User: The target is mitochondrial acyl-CoA synthetase family member 3, possibly just one domain of it, and the binder is a helical miniprotein.

Target sequence: MHLASKNERKSCDTTCFENGAFKILGRTSVDIIKSGGYKISALEVESCLLRHPDIVECTVLGLPDDVWGERVTAVIVFKKGKEISDAELKAWCKQYIPPYTVPSVIKQVDAIPRNVLGKVNKKEMRAKYASDKN

Starting binder: MKRLVKKLMRRLEAAEDSPEKREEAMEALKKFMKRPVSESLKEAKKELRRKMHVYYHDPTPATSKKVLKVLRYMEKRAQ

Here is the predicted structure of the unmutated complex.
């Protein structure tokens, strides 16, 4: 019954972030979301979301959850005039990734702050949204 | 503990044909997860969390049955 690592491998692609156990073990805690006993790659979920033609940019975070430990939260910038309901986006994601990795919380924002190298500071984003009850 | 688990099972069984009852069953399961359990049930509770997580994200008869299976195990072992 201890097959959680196999289930996580079903959600991971075979080549995308596959440079061995060091990448898995050496990833920052902000790129691995532990939800409901599963390890979920935030980067994999972000890659799925970016396939959507109406999404300009996104970042995926694990926010604290009383039951699951963390819940998968997507912070998304949509194209102007393109509004998609949470239910529609979740259904779209289920076509490409396992249901348990689909963001349970979606936050639509106007911009995601990035440094001069184009990197999102996920620790700051987690702190910004950690007090939200959504 | 045994009666609480039996209640959870019946709520989940009643939820197969009603989205509202599914939400009620999920809330009851979430409240149960916040309760402490005896040492003998700790591993079963971890398995319950995994199965209910899948059910929460993909509520089907198959995922419901997996939650029920863990609940039945816990019910039989509850004091």

Where do they meet?

Expert: The target's site includes strand residues Ser35, Tyr38 and Ile40, loop residues Gly36, Gly37, Asp66 to Gly69 and Ser104, and helical Pro99 and Tyr100. The binder faces it mainly with helix 3, assisted by helix 2. All structures and outcomes here are computed, not measured.

User: Binder Lys30 touches target Val67, Arg49 touches target Trp68, and Glu47 has no steady partner. Should p.Lys30Arg + p.Glu47Asp + p.Arg49Phe go into the affinity-maturation round?

Expert: No, predicted binding falls. The mutant has no reliable placement on the target, and no single mutation can be blamed.

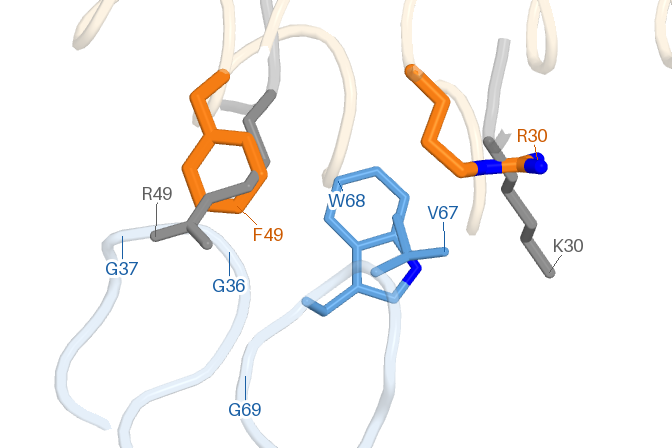
Binder p.Arg49Phe and p.Lys30Arg near target Val67 and Trp68, with old side chains gray, new ones orange and target residues blue. Here and below, any dashes link polar atoms that lie close in one sampled model; the description keeps to bonds found in a majority of the models.

User: Binder Tyr56, on helix 3, lies against target Trp68. Would p.Tyr56Arg count as affinity-maturing?

Expert: No, it sharply erodes predicted affinity and leaves the pose uncertain. A flexible, charged chain may be a poor substitute for tyrosine's ring against tryptophan.

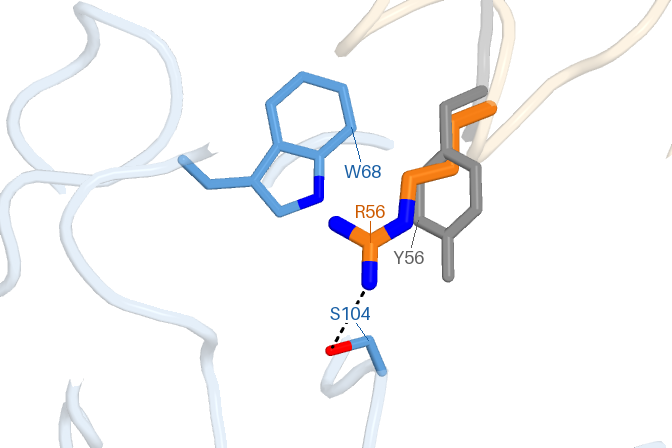
Binder p.Tyr56Arg with target Trp68 and Ser104.

User: Binder Val54 contacts target Tyr38. Is p.Val54Leu predicted to be the better binder?

Expert: Yes, predicted far better, and it becomes the working design. Leucine keeps Tyr38 and reaches target Tyr100, probably filling space between the rings. It also generally suits helices better than valine.

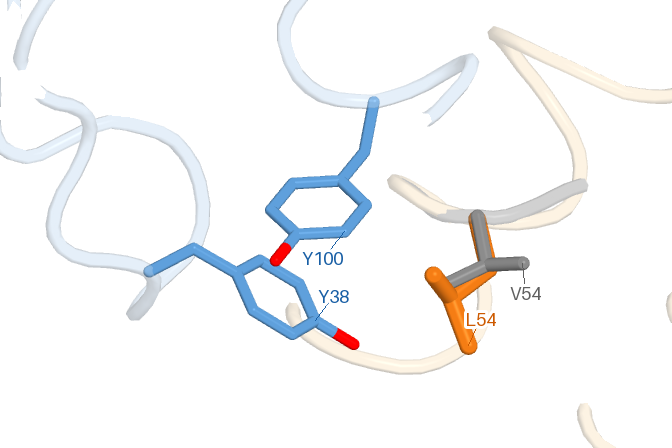
Binder p.Val54Leu with target Tyr38 and Tyr100.

User: Binder His53 hydrogen-bonds to target Ser35 and nestles among Gly36, Tyr38, Trp68 and Tyr100. Should I expect p.His53Asn to boost binding?

Expert: No, expect a steep decline, with no dependable pose. Asparagine can hydrogen-bond, but probably leaves this aromatic pocket underfilled.

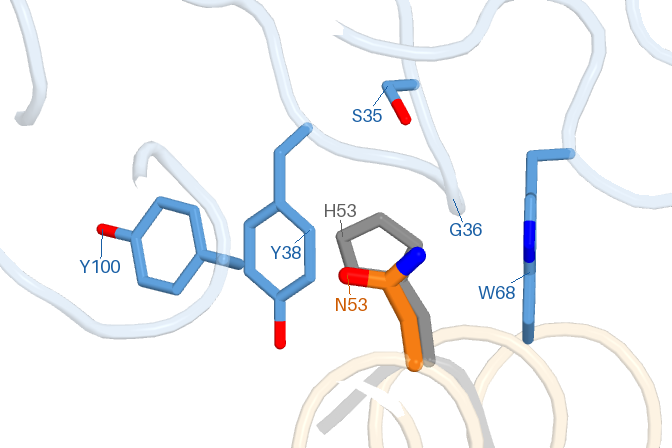
Binder p.His53Asn with target Ser35, Tyr38, Trp68 and Tyr100.

User: What's p.Tyr56Trp likely to do to binding, given binder Tyr56's contact with target Trp68?

Expert: Greatly diminish it, by prediction. Tryptophan retains Trp68 and adds target Ser104, so the contacts don't explain the loss. The larger ring may fit awkwardly.

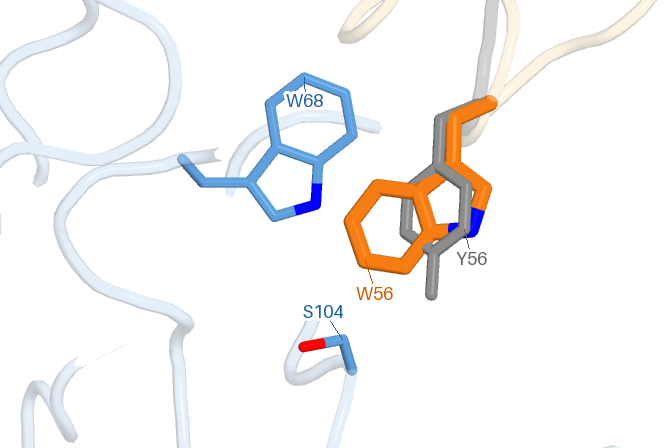
Binder p.Tyr56Trp with target Trp68 and Ser104.

User: Back to binder His53, bonded to target Ser35 amid the aromatic rings. Should p.His53Phe go into the maturation round?

Expert: Yes, it improves predicted binding and joins Leu54 in the working design. Phenylalanine keeps the same neighbors without the hydrogen bond, suggesting that hydrophobic filling matters more here. The gain comes despite weakened contacts elsewhere: binder Met33 with target Val67, binder Arg49 with target Gly36, and binder His57's lost hydrogen bond to the target's Pro99 backbone.

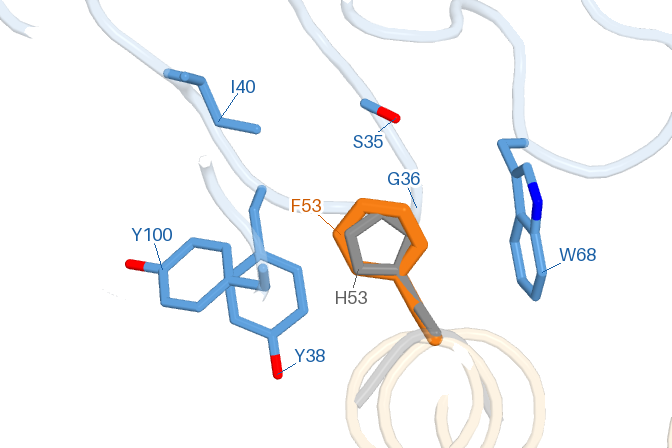
Binder p.His53Phe with target Ser35, Tyr38, Trp68 and Tyr100.

User: Binder Lys34 grazes target Asp66 and Val67, Arg50 rests on target Gly37 and Tyr38, and Tyr56 on target Trp68. Would p.Lys34Gly + p.Arg50Ile + p.Tyr56Arg mature affinity?

Expert: No, predicted affinity drops heavily, and no convincing complex emerges. Arg56 is already damaging alone in the starting design, and glycine may also loosen helix 2.

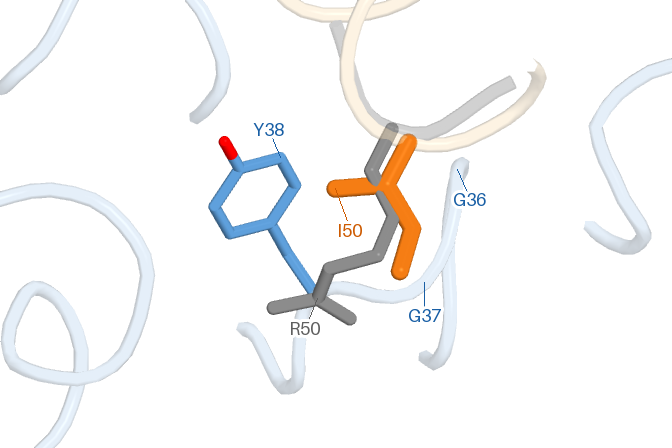
Binder p.Arg50Ile with target Gly36, Gly37 and Tyr38.

User: Binder Met33, on helix 2, now only brushes target Val67. Is p.Met33Val predicted to bind better?

Expert: No, predicted comparable, so Met33 stays. Valine makes the same marginal contact, suggesting that little depends on it in this design.

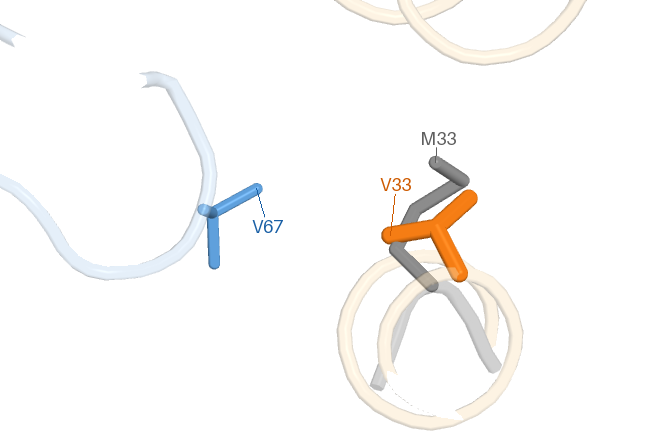
Binder p.Met33Val with target Val67.

User: Besides that light Met33 contact, binder Leu54 meets target Tyr38 and Tyr100, and Tyr56 meets target Trp68. Should I expect a boost from p.Met33Ala + p.Leu54Phe + p.Tyr56Val?

Expert: No, expect a large decline, with the binding mode unresolved. Phe54 may crowd the tyrosines while Val56 uncovers Trp68, but their effects can't be separated.

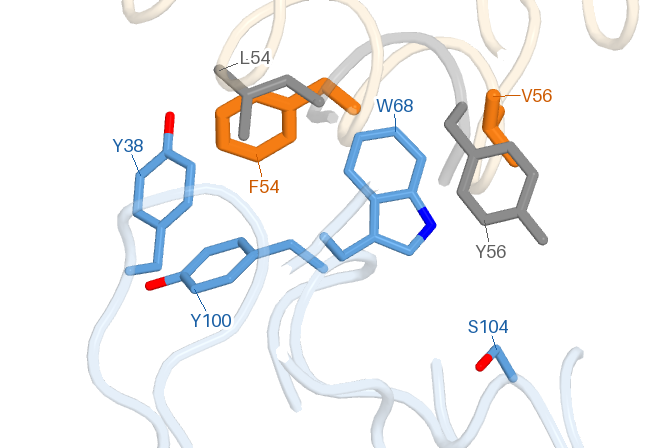
Binder p.Leu54Phe and p.Tyr56Val with target Tyr38, Trp68 and Tyr100.

User: Binder Arg50 contacts target Gly37 and Tyr38, Phe53 fills the pocket, and His57 touches target Pro99 and Tyr100. What's p.Arg50Glu + p.Phe53Glu + p.His57Thr likely to do?

Expert: Severely diminish predicted binding, leaving no trustworthy pose. Burying a carboxylate among aromatic rings is a plausible cost, though the other mutations may contribute.

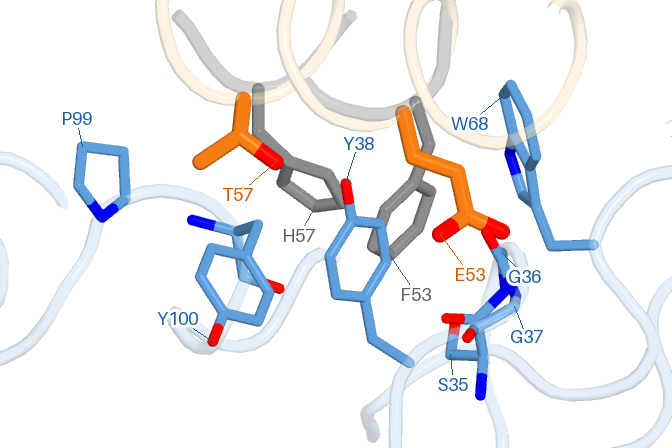
Binder p.Phe53Glu and p.His57Thr, overlaid on the working design's pose, with target Tyr38, Trp68, Pro99 and Tyr100.

User: Binder Lys30 touches target Val67, Lys34 skims target Asp66 and Val67, and Tyr56 contacts target Trp68. Should p.Lys30Thr + p.Lys34Arg + p.Tyr56Trp go into the round?

Expert: No, it seems to undermine modelled binding. Thr30 keeps Val67, Arg34 barely reaches it, and Trp56 adds target Arg71 and Ser104. Binder His57 also regains its bond to Pro99. The extra contacts don't account for the decline, but Trp56 is unfavorable alone too.

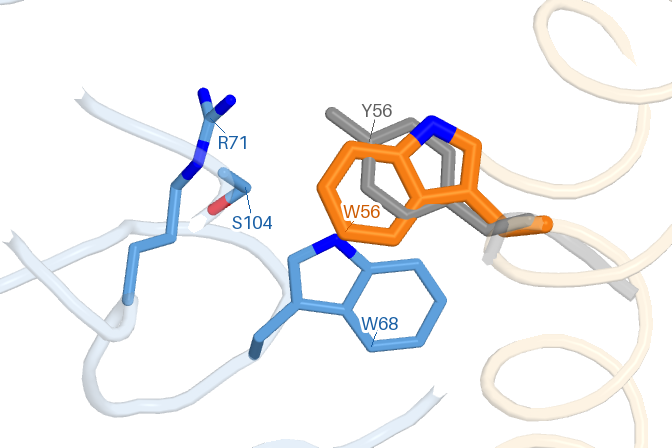
Binder p.Tyr56Trp with target Trp68, Arg71 and Ser104.

User: Binder Arg50 lies along target Gly37 and Tyr38. Would p.Arg50Leu alone be affinity-maturing?

Expert: No, it strongly erodes predicted affinity. Leucine touches the same residues, so the contacts offer no explanation. Arginine's reach and charged tip may suit the target's backbone oxygens and tyrosine ring.

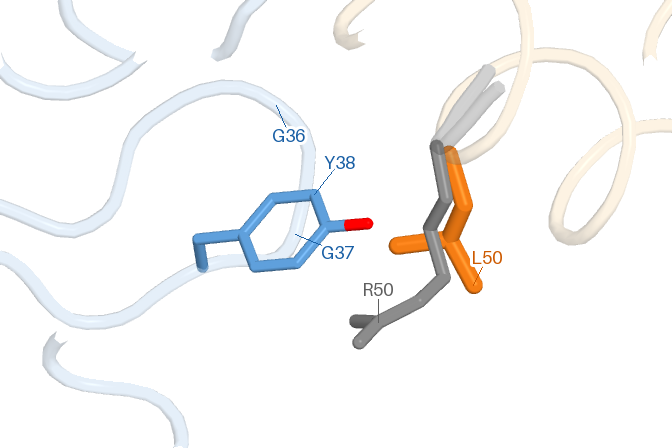
Binder p.Arg50Leu with target Gly36, Gly37 and Tyr38.

User: Binder Lys34 hardly reaches target Asp66 and Val67, Met52 touches target Trp68, and Ser64, on helix 4, has no steady partner. Is p.Lys34Leu + p.Met52Phe + p.Ser64Glu predicted to bind better?

Expert: Yes, predicted better, and all three enter the working design. Leu34 settles against Asp66 and Val67, Phe52 meets Trp68, and Glu64 still lacks a partner. Binder Met33 regains Val67, while binder Met26 loses Trp68 and His57 loses Pro99. Better hydrophobic cover of the target's loop may explain the gain, but no mutation is isolated.

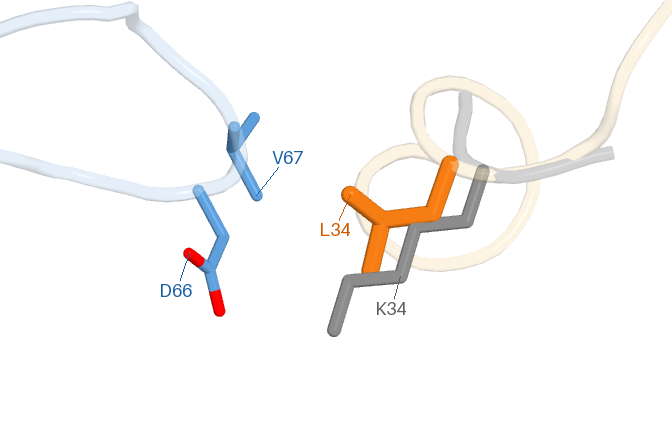
Binder p.Lys34Leu with target Asp66 and Val67.

User: Binder Phe53 sits among target Ser35, Gly36, Tyr38, Trp68 and Tyr100. Should I expect p.Phe53Gln to boost binding?

Expert: No, expect a major decline. Glutamine hydrogen-bonds to Ser35 and the Gly36 backbone and still touches the rings, while binder His57 recovers target Pro99. Those bonds apparently cannot replace a ring, consistent with phenylalanine and histidine both outperforming asparagine.

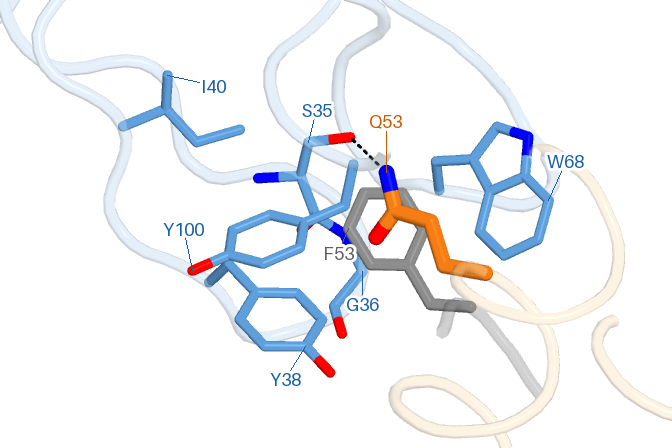
Binder p.Phe53Gln with target Ser35, Gly36, Tyr38, Trp68 and Tyr100.

User: Binder Arg50 now hydrogen-bonds to the target's Gly37 backbone, Leu54 spans target Tyr38 and Tyr100, and His57 touches Tyr100. What's p.Arg50Lys + p.Leu54Val + p.His57Asn likely to do?

Expert: Diminish predicted binding. Lys50 keeps Gly37 and Tyr38 but drops the hydrogen bond, Val54 loses Tyr100, and Asn57 retains it. Undoing the beneficial Leu54 probably explains part of this.

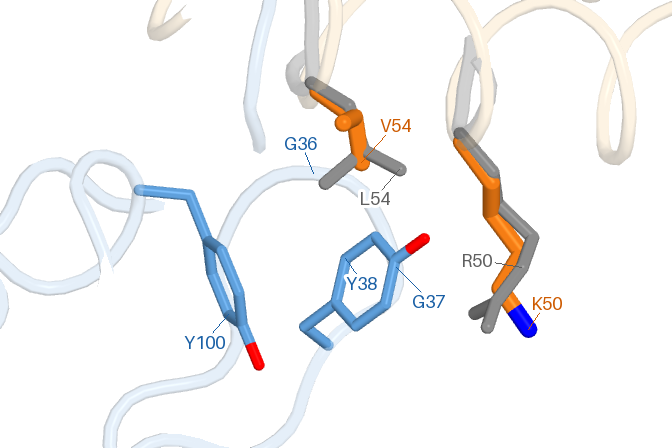
Binder p.Arg50Lys and p.Leu54Val with target Gly37, Tyr38 and Tyr100.

User: Binder Phe52 contacts target Trp68, Leu54 the target's Tyr38 and Tyr100, and loop residue Asp58 target Pro99. Should p.Phe52His + p.Leu54Phe + p.Asp58Glu go into the round?

Expert: No, predicted binding suffers badly, and the placement is uncertain. Both mutants carrying Phe54 fare poorly, hinting at a size limit, though neither tests it alone.

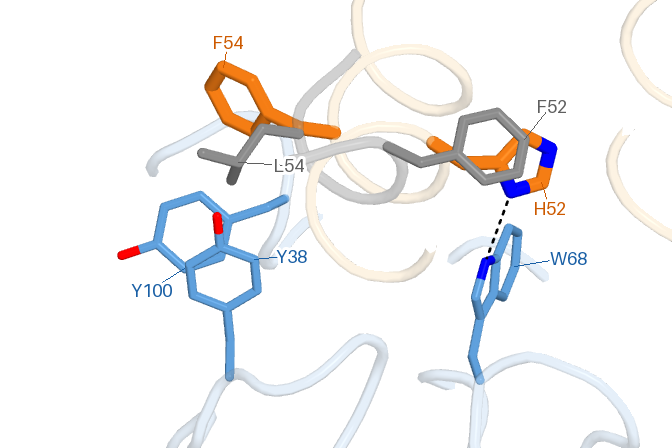
Binder p.Leu54Phe and p.Phe52His with target Tyr38, Trp68 and Tyr100.

User: Which design is best overall?

Expert: The one carrying p.Lys34Leu + p.Met52Phe + p.His53Phe + p.Val54Leu + p.Ser64Glu. It is predicted to bind far better than the start, with a confidently modelled interface.

Final binder: MKRLVKKLMRRLEAAEDSPEKREEAMEALKKFMLRPVSESLKEAKKELRRKFFLYYHDPTPATEKKVLKVLRYMEKRAQ

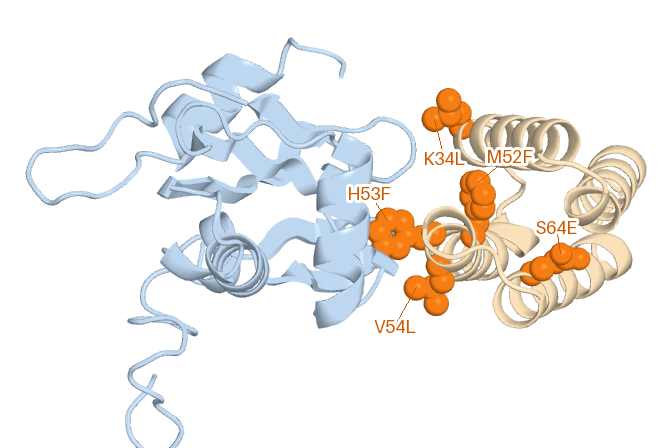
The final complex, with the target pale blue, the binder pale orange and side chains that differ from the start as orange spheres.

User: What does this target want from a binder?

Expert: The predictions favor well-fitted hydrophobic side chains against target Tyr38, Trp68 and Tyr100. On the binder, that means phenylalanine at 53, leucine at 54 and tyrosine at 56. They also favor arginine at 50, beside target Gly37 and Tyr38. Binder Leu34 and Phe52 cover the target's Asp66 to Trp68 loop, though their support comes only as a set with Glu64. Binder Lys30, Arg49, His57 and Asp58 complete the rim, and position 33 tolerates valine where tested.

The predictions disfavor asparagine or glutamine at 53, arginine or tryptophan at 56, leucine at 50 and, less certainly, phenylalanine at 54. Extra contacts or hydrogen bonds are no sure sign of better predicted binding here.